Our target was a YlbF family regulator from Oceanidesulfovibrio, or possibly one domain of it. The site lay across helices and their adjoining loops, a patch of aromatic and aliphatic side chains bordered by charged ones. The binder was a nanobody, numbered here straight along its chain and not by an antibody scheme. Every structure and every change in binding you will meet was computed, and none was measured.

The target sequence: MPRSNALKTLLEDAARSVRDHETAARVALERGEKSAYLSALVAKCELLEDLPDQIDALPEEDALPGLGRAREAALSMSRRASQALSLESPFFMANLLYPEHYEEGQQNELEVLIDELFS

The starting nanobody: EVQLLESGGGLVQPGGSLRLSCAASGRTPGIKVMGWFRQAPGKGREFVATIELLVSSAYYGDSVKGRFTISRDNSKNTAYLQMNSLRAEDTAVYYCAAGGFRPGSGRSTSGYDYWGQGTQVTVSS

Computed backbone of the complex, before any changes:
Amino acid sequence: MPRSNALKTLLEDAARSVRDHETAARVALERGEKSAYLSALVAKCELLEDLPDQIDALPEEDALPGLGRAREAALSMSRRASQALSLESPFFMANLLYPEHYEEGQQNELEVLIDELFS
Amino acid sequence: EVQLLESGGGLVQPGGSLRLSCAASGRTPGIKVMGWFRQAPGKGREFVATIELLVSSAYYGDSVKGRFTISRDNSKNTAYLQMNSLRAEDTAVYYCAAGGFRPGSGRSTSGYDYWGQGTQVTVSS
């Protein structure tokens, strides 16, 4: 087992960055700053769009038991991010990673994936 | 501290139209989304539509997409639901909801802090 577990670190950093972008969007929304709000949502989507490529660049991909599942999940997230960007839909961007029955305080889809892979 | 008042419900024939209104009053600067839910007899509450107010970004439940339009009045905290091509299965009590922004907000009842009393829409078949 890798000492640092590069896949876990990659996914945790991505999940943290998603939350940082969402916080920036919330702050912009509270201030009525339309351009900043949209830019933060776009940044969230572009991060997720790139995630499969980041996973593919990992040096030990064949040695990690959860890698295939992580890549499949990342591809699904990336496709949805690309759709939200193409539609130019702030609602889809904001709700990416959040299922219809999501309740405040619960984990999002990426955070759930991390727990399922590394708990 | 926020009051929501629905209006516009009633009886309508299949294929007809109705326009629901929801006026928000009180401490409204904290309201960032407004939406509509409905509850038919013997069923759970169903998401209908939502609008994020800053950018007027709307989203619709699958059962109403293409027939219903949510909008807002720029001069006041009022949301509208234009319902066209009404069907018997649209018969329900329609509830207005409002709240602040949260991740995943807009499609779930937990995303809304304030609720109206409901207005009945009946589509006679």
């Amino acid at each position: 087992m890798p000492r640092s577990n590069a896949l876990k670190t990659l996914l945790e950093d991505a999940a943290r960055s998603v939350r940082d972008h969402e916080t920036a969007a919330r702050v912009a929304l509270e201030r009525g700053e339309k351009s900043a709000y949209l830019s933060a949502l776009v940044a969230k989507c572009e991060l997720l769009e790139d995630l499969p490529d980041q996973i593919d660049a990992l040096p030990e991909e064949d040695a990690l038991p959860g890698l295939g599942r992580a890549r499949e999940a990342a591809l699904s997230m990336s496709r949805r991010a690309s759709q939200a960007l193409s539609l130019e839909s702030p609602f889809f961007m904001a709700n990416l990673l959040y299922p219809e029955h999501y309740e405040e305080g619960q984990q999002n889809e990426l955070e759930v994936l991390i727990d399922e892979l590394f708990s | 501290e926020v009051q929501l008042l629905e209006s516009g419900g009633g009886l309508v024939q299949p294929g007809g139209s109705l326009r629901l209104s929801c006026a928000a009053s009180g401490r409204t600067p904290g309201i960032k989304v407004m939406g509509w839910f409905r509850q038919a007899p013997g069923k759970g509450r169903e998401f209908v539509a939502t609008i994020e107010l800053l950018v007027s970004s709307a989203y619709y439940g699958d059962s109403v997409k293409g027939r219903f339009t949510i909008s807002r009045d720029n001069s006041k905290n009022t949301a509208y639901l234009q319902m066209n091509s009404l069907r018997a299965e649209d018969t329900a009590v329609y509830y207005c909801a409002a709240g602040g922004f949260r991740p995943g907000s807009g499609r779930s009842t937990s995303g809304y802090d304030y609720w109206g009393q409901g207005t009945q829409v009946t589509v006679s078949s």

In the starting model, the binder's CDR2 loop lay against the target's Tyr37, Pro90 and Phe91. CDR3 reached from target Leu29 across to the stretch around Tyr98, and CDR1 touched Leu29 as well. Each trial altered the best design so far, which I will call the template.

## Trial 1: position 101

With tyrosine in place of Phe101 in CDR3, binding was predicted to stay about the same. The phenylalanine had rested against the target's Arg26, Leu29 and Ala94. Tyrosine kept Arg26 and Leu29 but traded Ala94 for Tyr37, while binder Glu52 picked up Leu29. The added hydroxyl seemed to be accommodated without profit, and the starting design remained the template.

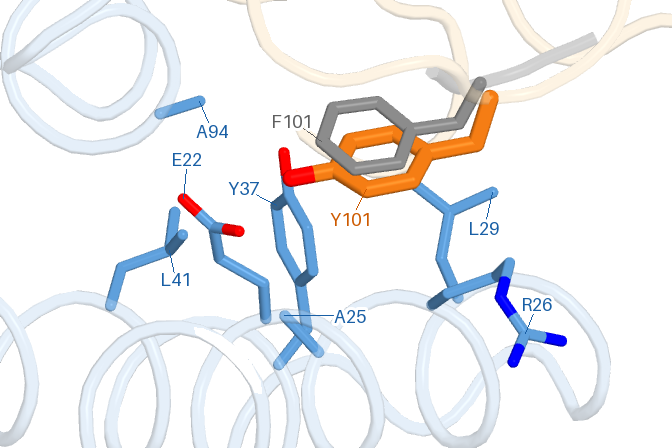
Tyrosine (orange) in place of Phe101 (gray), with target residues including Arg26, Leu29, Tyr37 and Ala94 in blue. Here and below, any dashes link polar atoms that lie close in one sampled model; the text goes by what most predictions agree on, which may be fewer bonds.

## Trial 2: position 107

For the variant with tyrosine in place of Arg107, also in CDR3, the computed strength of binding shrank. Both side chains lay against the target's Phe91, Asn95 and Glu100, but only arginine made a hydrogen bond to the backbone of Tyr98. Binder Ser57 also lost its bond to the target's Phe91 backbone. Perhaps the rigid ring unsettled the fit, and the substitution was dropped.

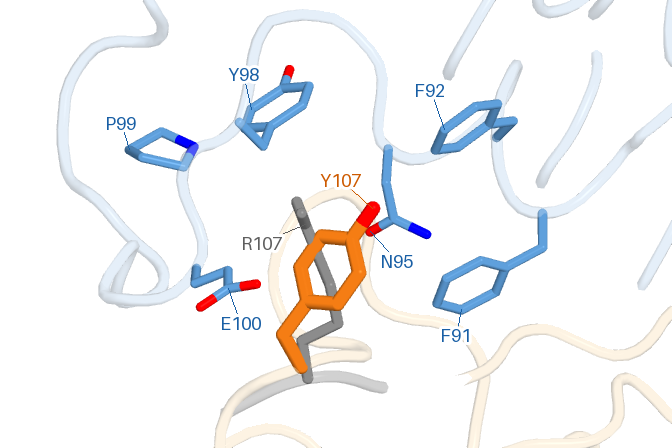
Tyrosine in place of Arg107, near target Phe91, Asn95, Tyr98 and Glu100.

## Trial 3: position 101

Glycine in place of Phe101 sharply decreased the binder's predicted affinity. The variant could not be placed on the target with confidence, so we had no new contacts to read. Glycine removes the whole ring that had covered target Leu29 and Ala94, and it loosens the backbone, so either effect could have been responsible. The template stood.

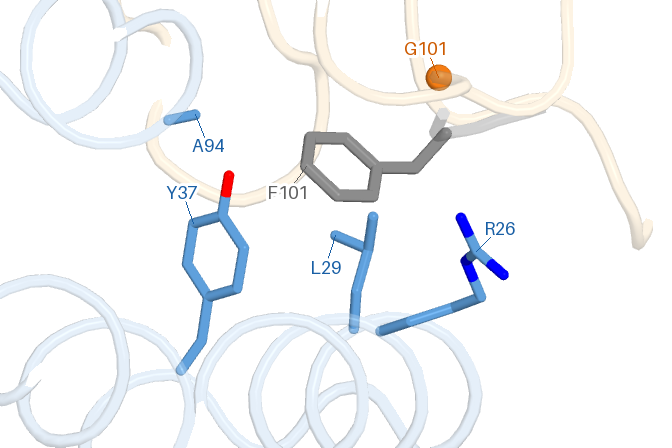
Glycine in place of Phe101, laid onto the earlier pose beside target Arg26, Leu29, Tyr37 and Ala94.

## Trial 4: position 52

The bottom line on tryptophan in place of Glu52, in CDR2, was much poorer predicted binding. Glutamate had leaned on the target's Tyr37, whereas the variant had no reliable bound arrangement. The large indole may simply not have fitted, and it was not kept.

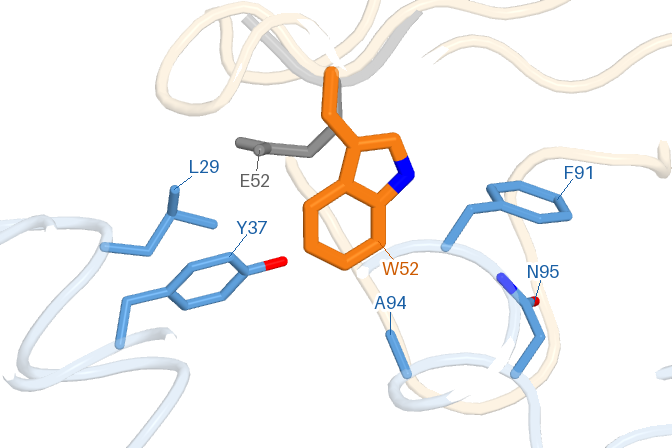
Tryptophan in place of Glu52, laid onto the earlier pose near target Leu29, Tyr37 and Phe91.

## Trial 5: position 52

When isoleucine was introduced in place of Glu52, modelled binding improved. The contact moved from the target's Tyr37 to its Phe91. Burying a carboxylate among nonpolar groups costs it favorable contact with water, while a compact hydrocarbon can sit comfortably against an aromatic ring. That was the likely advantage, and the Ile52 design became the template.

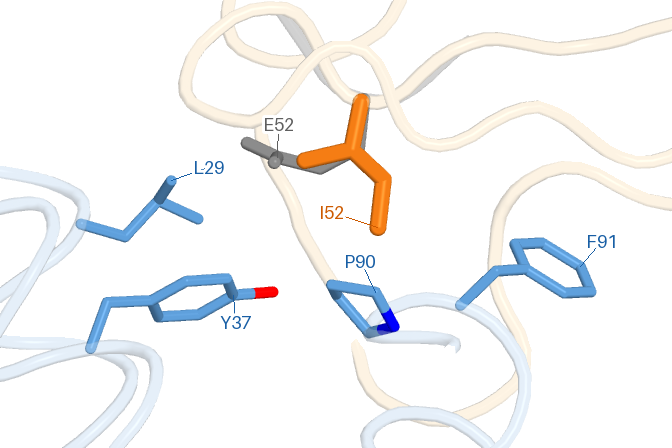
Isoleucine in place of Glu52, with target Leu29, Tyr37, Pro90 and Phe91.

## Trial 6: positions 103 and 107

With leucine in place of Pro103 and phenylalanine in place of Arg107, the expected strength of binding fell. Leucine retained the proline's contact with target Tyr98 and also reached Glu22. Phenylalanine stayed against target Phe91 and Glu100 but could not make the arginine's hydrogen bond to Tyr98. The loop had also lost the stiffness of proline. We could not divide the cost between the substitutions, and neither was retained.

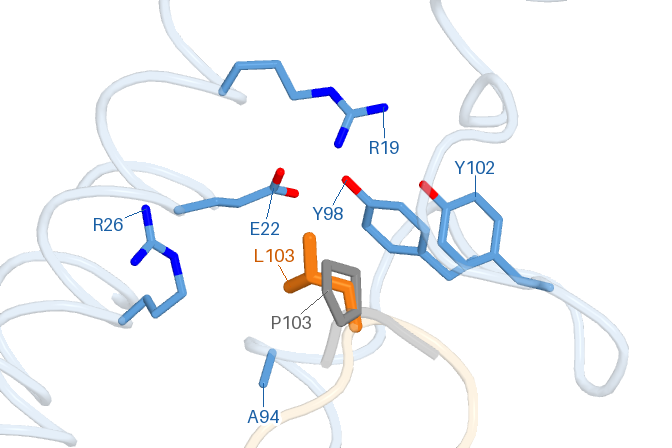
Leucine in place of Pro103, near target Glu22, Tyr98 and Tyr102.

## Trial 7: positions 52 and 104

Within the binder, leucine in place of Ile52 together with isoleucine in place of Gly104 greatly lowered the predicted affinity. No trustworthy complex emerged. In the template, Ile52 met target Phe91, and the backbone of Gly104 was hydrogen bonded to target Asn95. A branched side chain might have crowded that close approach, or leucine's different shape might have suited position 52 badly. The pair was discarded with the question unresolved.

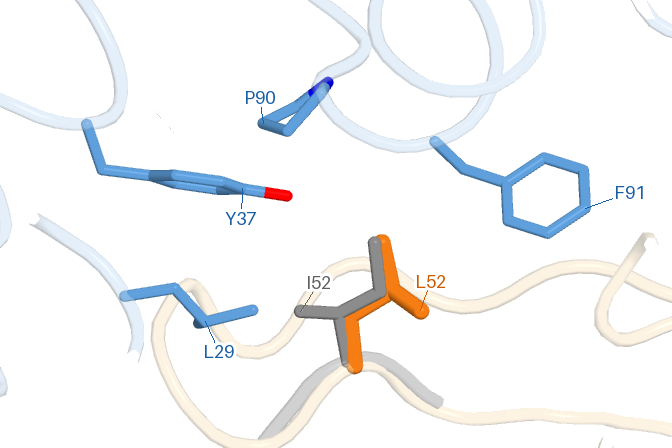
Leucine in place of Ile52, laid onto the earlier pose beside target Tyr37, Pro90 and Phe91.

## Trial 8: position 101

For tyrosine in place of Phe101, now on the Ile52 template, the verdict was far poorer computed binding. Phenylalanine had sat on target Leu29 and Ala94, but the tyrosine variant's position on the target was uncertain. Recall that the same substitution had been neutral alongside Glu52. Its effect evidently depended on residue 52, although the contacts did not show why. Phe101 stayed.

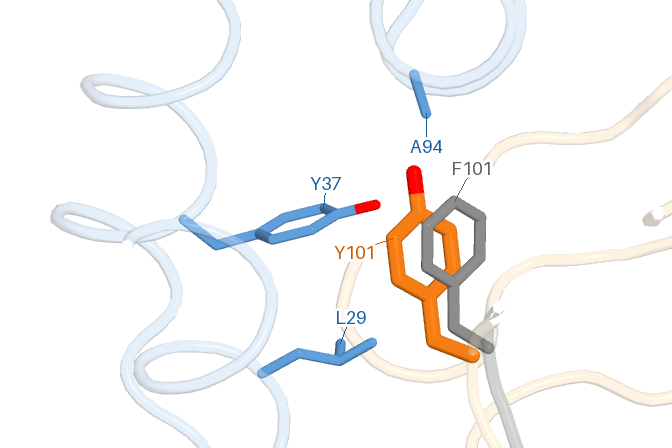
Tyrosine in place of Phe101, with target Leu29, Tyr37 and Ala94.

## Trial 9: position 101

When arginine went in place of Phe101, binding was predicted to weaken greatly, and the modelling settled on no convincing complex. A flexible, charged side chain was presumably a poor substitute for a ring against the target's nonpolar Leu29 and Ala94. The template was unchanged.

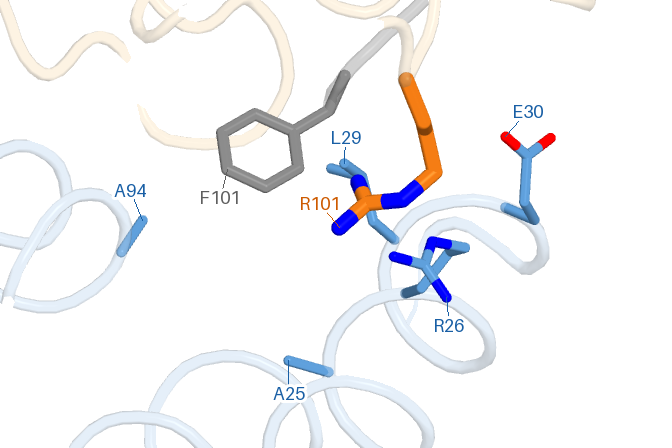
Arginine in place of Phe101, laid onto the earlier pose near target Arg26, Leu29, Glu30 and Ala94.

## Trial 10: positions 29 and 107

For the variant with aspartate in place of Pro29 and leucine in place of Arg107, the predicted strength of binding grew substantially. Binder position 29, in CDR1, had no consistent contact with the target before or after. Leucine stayed against target Glu100, giving up the arginine's contact with Phe91 and its bond to Tyr98. Meanwhile, binder Ser105 gained a hydrogen bond to the backbone of target Tyr102.

A smaller residue at 107 may have let CDR3 settle differently, and the arginine's bond was evidently dispensable. But the aspartate could have acted indirectly, so neither substitution could claim the gain alone. Both entered the template.

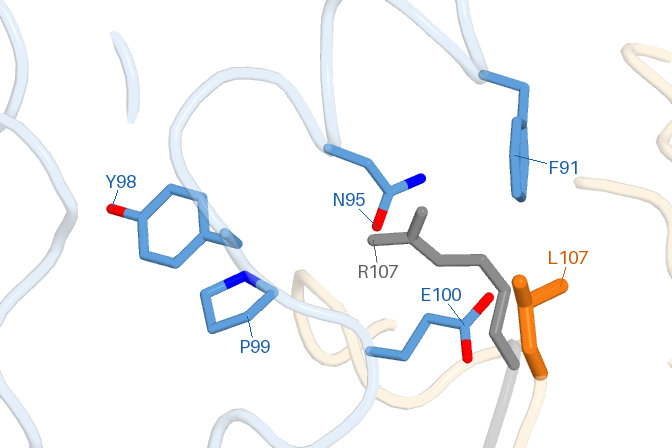
Leucine in place of Arg107, near target Phe91, Tyr98 and Glu100.

## Trial 11: position 103

Asparagine in place of Pro103 cut the binder's modelled affinity severely. It kept the contact with target Tyr98 and added Tyr102, and binder Leu107 now touched Phe91, yet Ser105 lost its bond to the Tyr102 backbone. Notice that gaining contacts did not mean a better design. Proline had probably helped hold the loop in shape, and the template kept it.

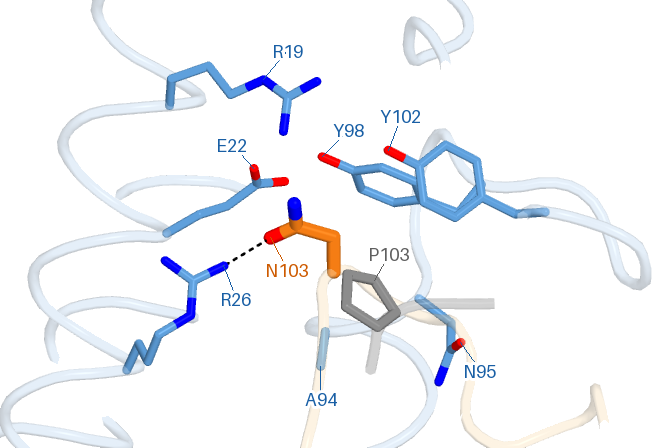
Asparagine in place of Pro103, with target Asn95, Tyr98 and Tyr102.

## Trial 12: position 57

The result for glycine in place of Ser57, in CDR2, was much weaker predicted binding. Serine had nestled against target Pro90 and hydrogen bonded to the backbone of Phe91, whereas glycine only grazed them. Over in CDR3, Leu107 came into contact with target Phe91 and Ser105 let go of Tyr102. Losing a small anchor seemed to disturb both loops, and Ser57 stayed.

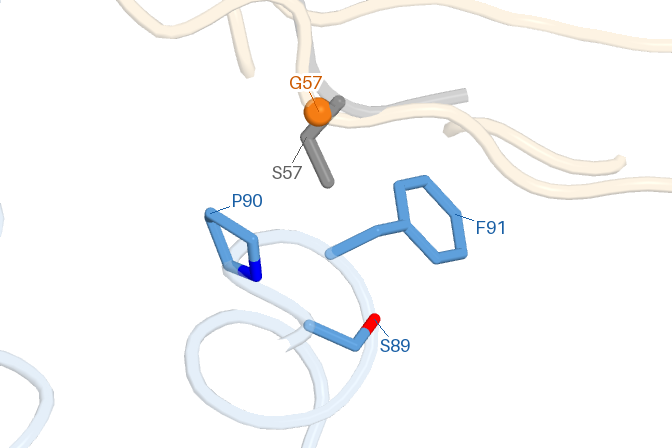
Glycine in place of Ser57, beside target Ser89, Pro90 and Phe91.

## Trial 13: positions 50 and 57

With methionine in place of Thr50 and tyrosine in place of Ser57, binding was expected to weaken a great deal. Methionine met target Phe91, as threonine had. Tyrosine lay along target Ser89, Pro90 and Phe91 and bonded to Ser89, but the bond to the Phe91 backbone was gone. Target Pro90 exchanged binder Val55 for Ile52, Leu107 touched Phe91, and the Ser105 bond disappeared. The extra bulk, from either or both, may have shifted the binder, and neither was adopted.

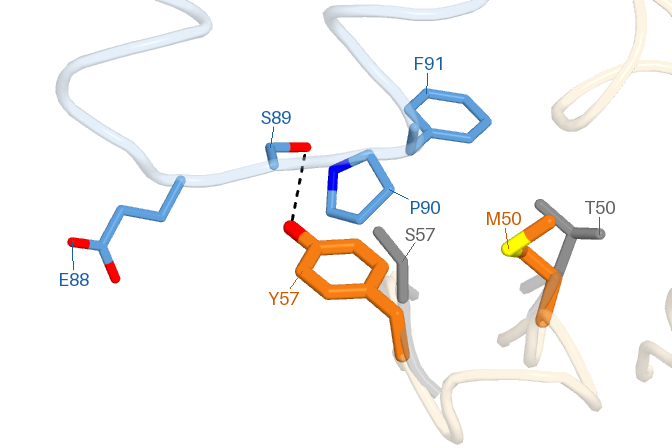
Tyrosine in place of Ser57 and methionine in place of Thr50, near target Ser89, Pro90 and Phe91.

## Trial 14: positions 32 and 55

With arginine in place of both Lys32 and Val55, the computed strength of binding dropped steeply, and no dependable docking remained. Lys32, in CDR1, had lain against target Leu29 and Glu30. Val55, in CDR2, had sat among target Lys34, Tyr37, Leu38 and Pro90. A long cation in that largely nonpolar spot, beside a lysine, was the likelier problem, but the substitutions were not tested separately. Both were set aside.

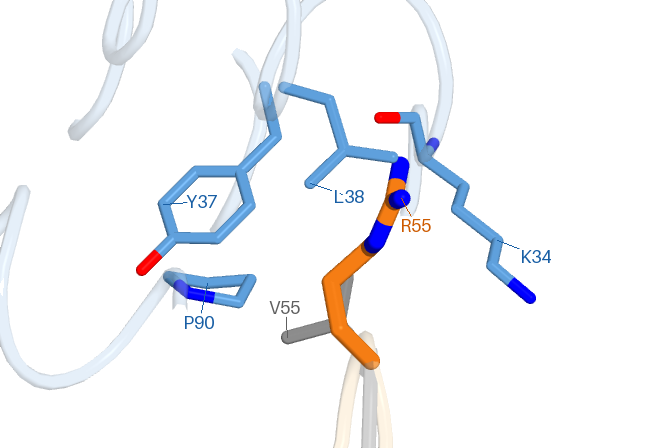
Arginine in place of Val55, laid onto the earlier pose among target Lys34, Tyr37, Leu38 and Pro90.

## Trial 15: positions 101 and 105

Tyrosine in place of Phe101, combined with asparagine in place of Ser105, decreased the predicted affinity. Tyrosine held on to target Leu29 and reached Arg26, but left Ala94 and Asn95. Asparagine merely brushed the target, without the serine's bond to Tyr102, and binder Leu107 again touched Phe91. Either loss could have mattered, and the template stayed as it was.

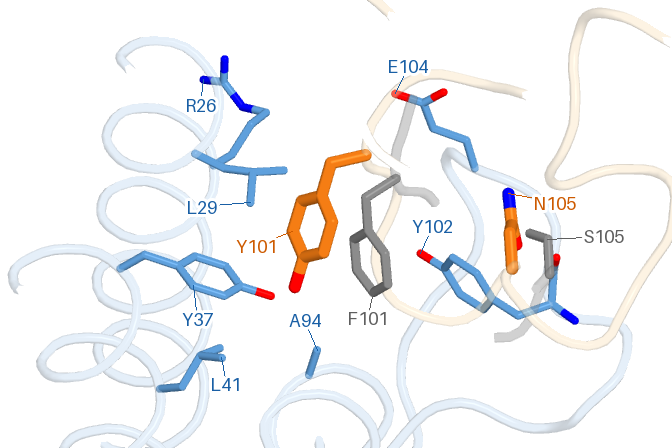
Tyrosine in place of Phe101 and asparagine in place of Ser105, with target Arg26, Leu29, Ala94 and Tyr102.

## Trial 16: position 101

The bottom line on leucine in place of Phe101 was far poorer modelled binding. Where the ring had spanned the target's Leu29, Ala94 and Asn95, leucine reached only Leu29, and binder Ser105 lost its hydrogen bond. Being hydrophobic was apparently not enough without the ring's breadth, and leucine was not kept.

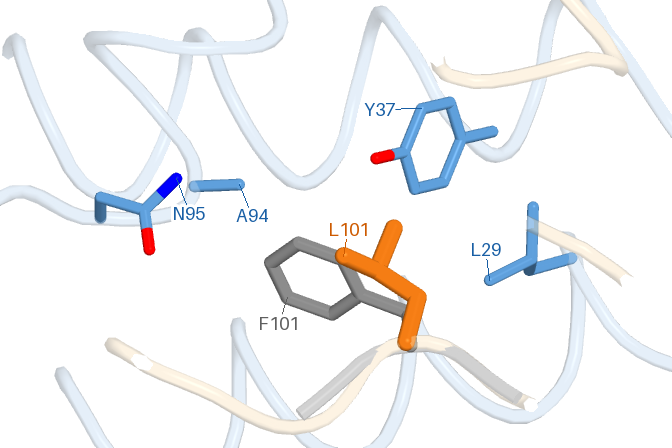
Leucine in place of Phe101, near target Leu29, Ala94 and Asn95.

## What the target asked for

The best design overall was the template from trial 10, with aspartate in place of Pro29, isoleucine in place of Glu52 and leucine in place of Arg107. It was predicted to bind far better than the start, with a confidently modelled interface.

The final sequence: EVQLLESGGGLVQPGGSLRLSCAASGRTDGIKVMGWFRQAPGKGREFVATIILLVSSAYYGDSVKGRFTISRDNSKNTAYLQMNSLRAEDTAVYYCAAGGFRPGSGLSTSGYDYWGQGTQVTVSS

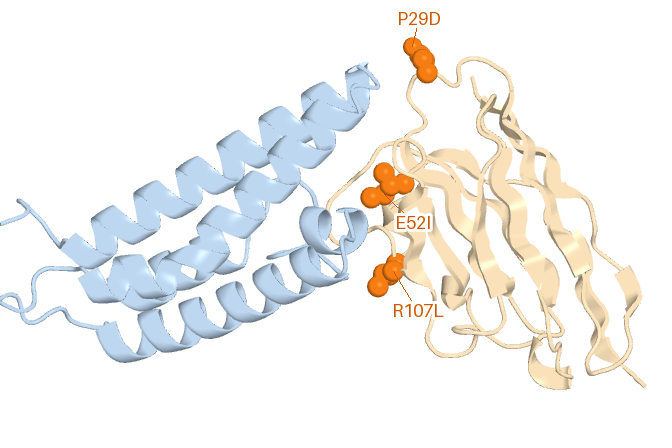
The whole final complex, with the target pale blue, the binder pale orange and the side chains that differ from the start as orange spheres.

In CDR2, the predictions favored compact side chains. Isoleucine suited position 52, joining binder Thr50 and Tyr59 against target Phe91, and serine suited 57, bonding to that residue's backbone. Binder Leu54 and Val55 covered the patch around target Tyr37, though neither was varied alone.

In CDR3, they favored phenylalanine at 101, across target Leu29, Ala94 and Asn95, and proline at 103, against target Tyr98. The best model also had binder Gly104 and Ser105 hydrogen bonding to target Asn95 and Tyr102, respectively. Leucine was favored at 107, on evidence that always included Asp29.

The predictions argued against tryptophan or glutamate at 52, glycine at 57, tyrosine at 107, and replacing Pro103 or Phe101, where even tyrosine was tolerated only in the starting design. Designs with bulkier residues at 50, 55, 57 or 104 also fared badly, though always in paired substitutions. Above all, the predictions favored nonpolar groups of the right shape and hydrogen bonds to the target's backbone over extra contact for its own sake.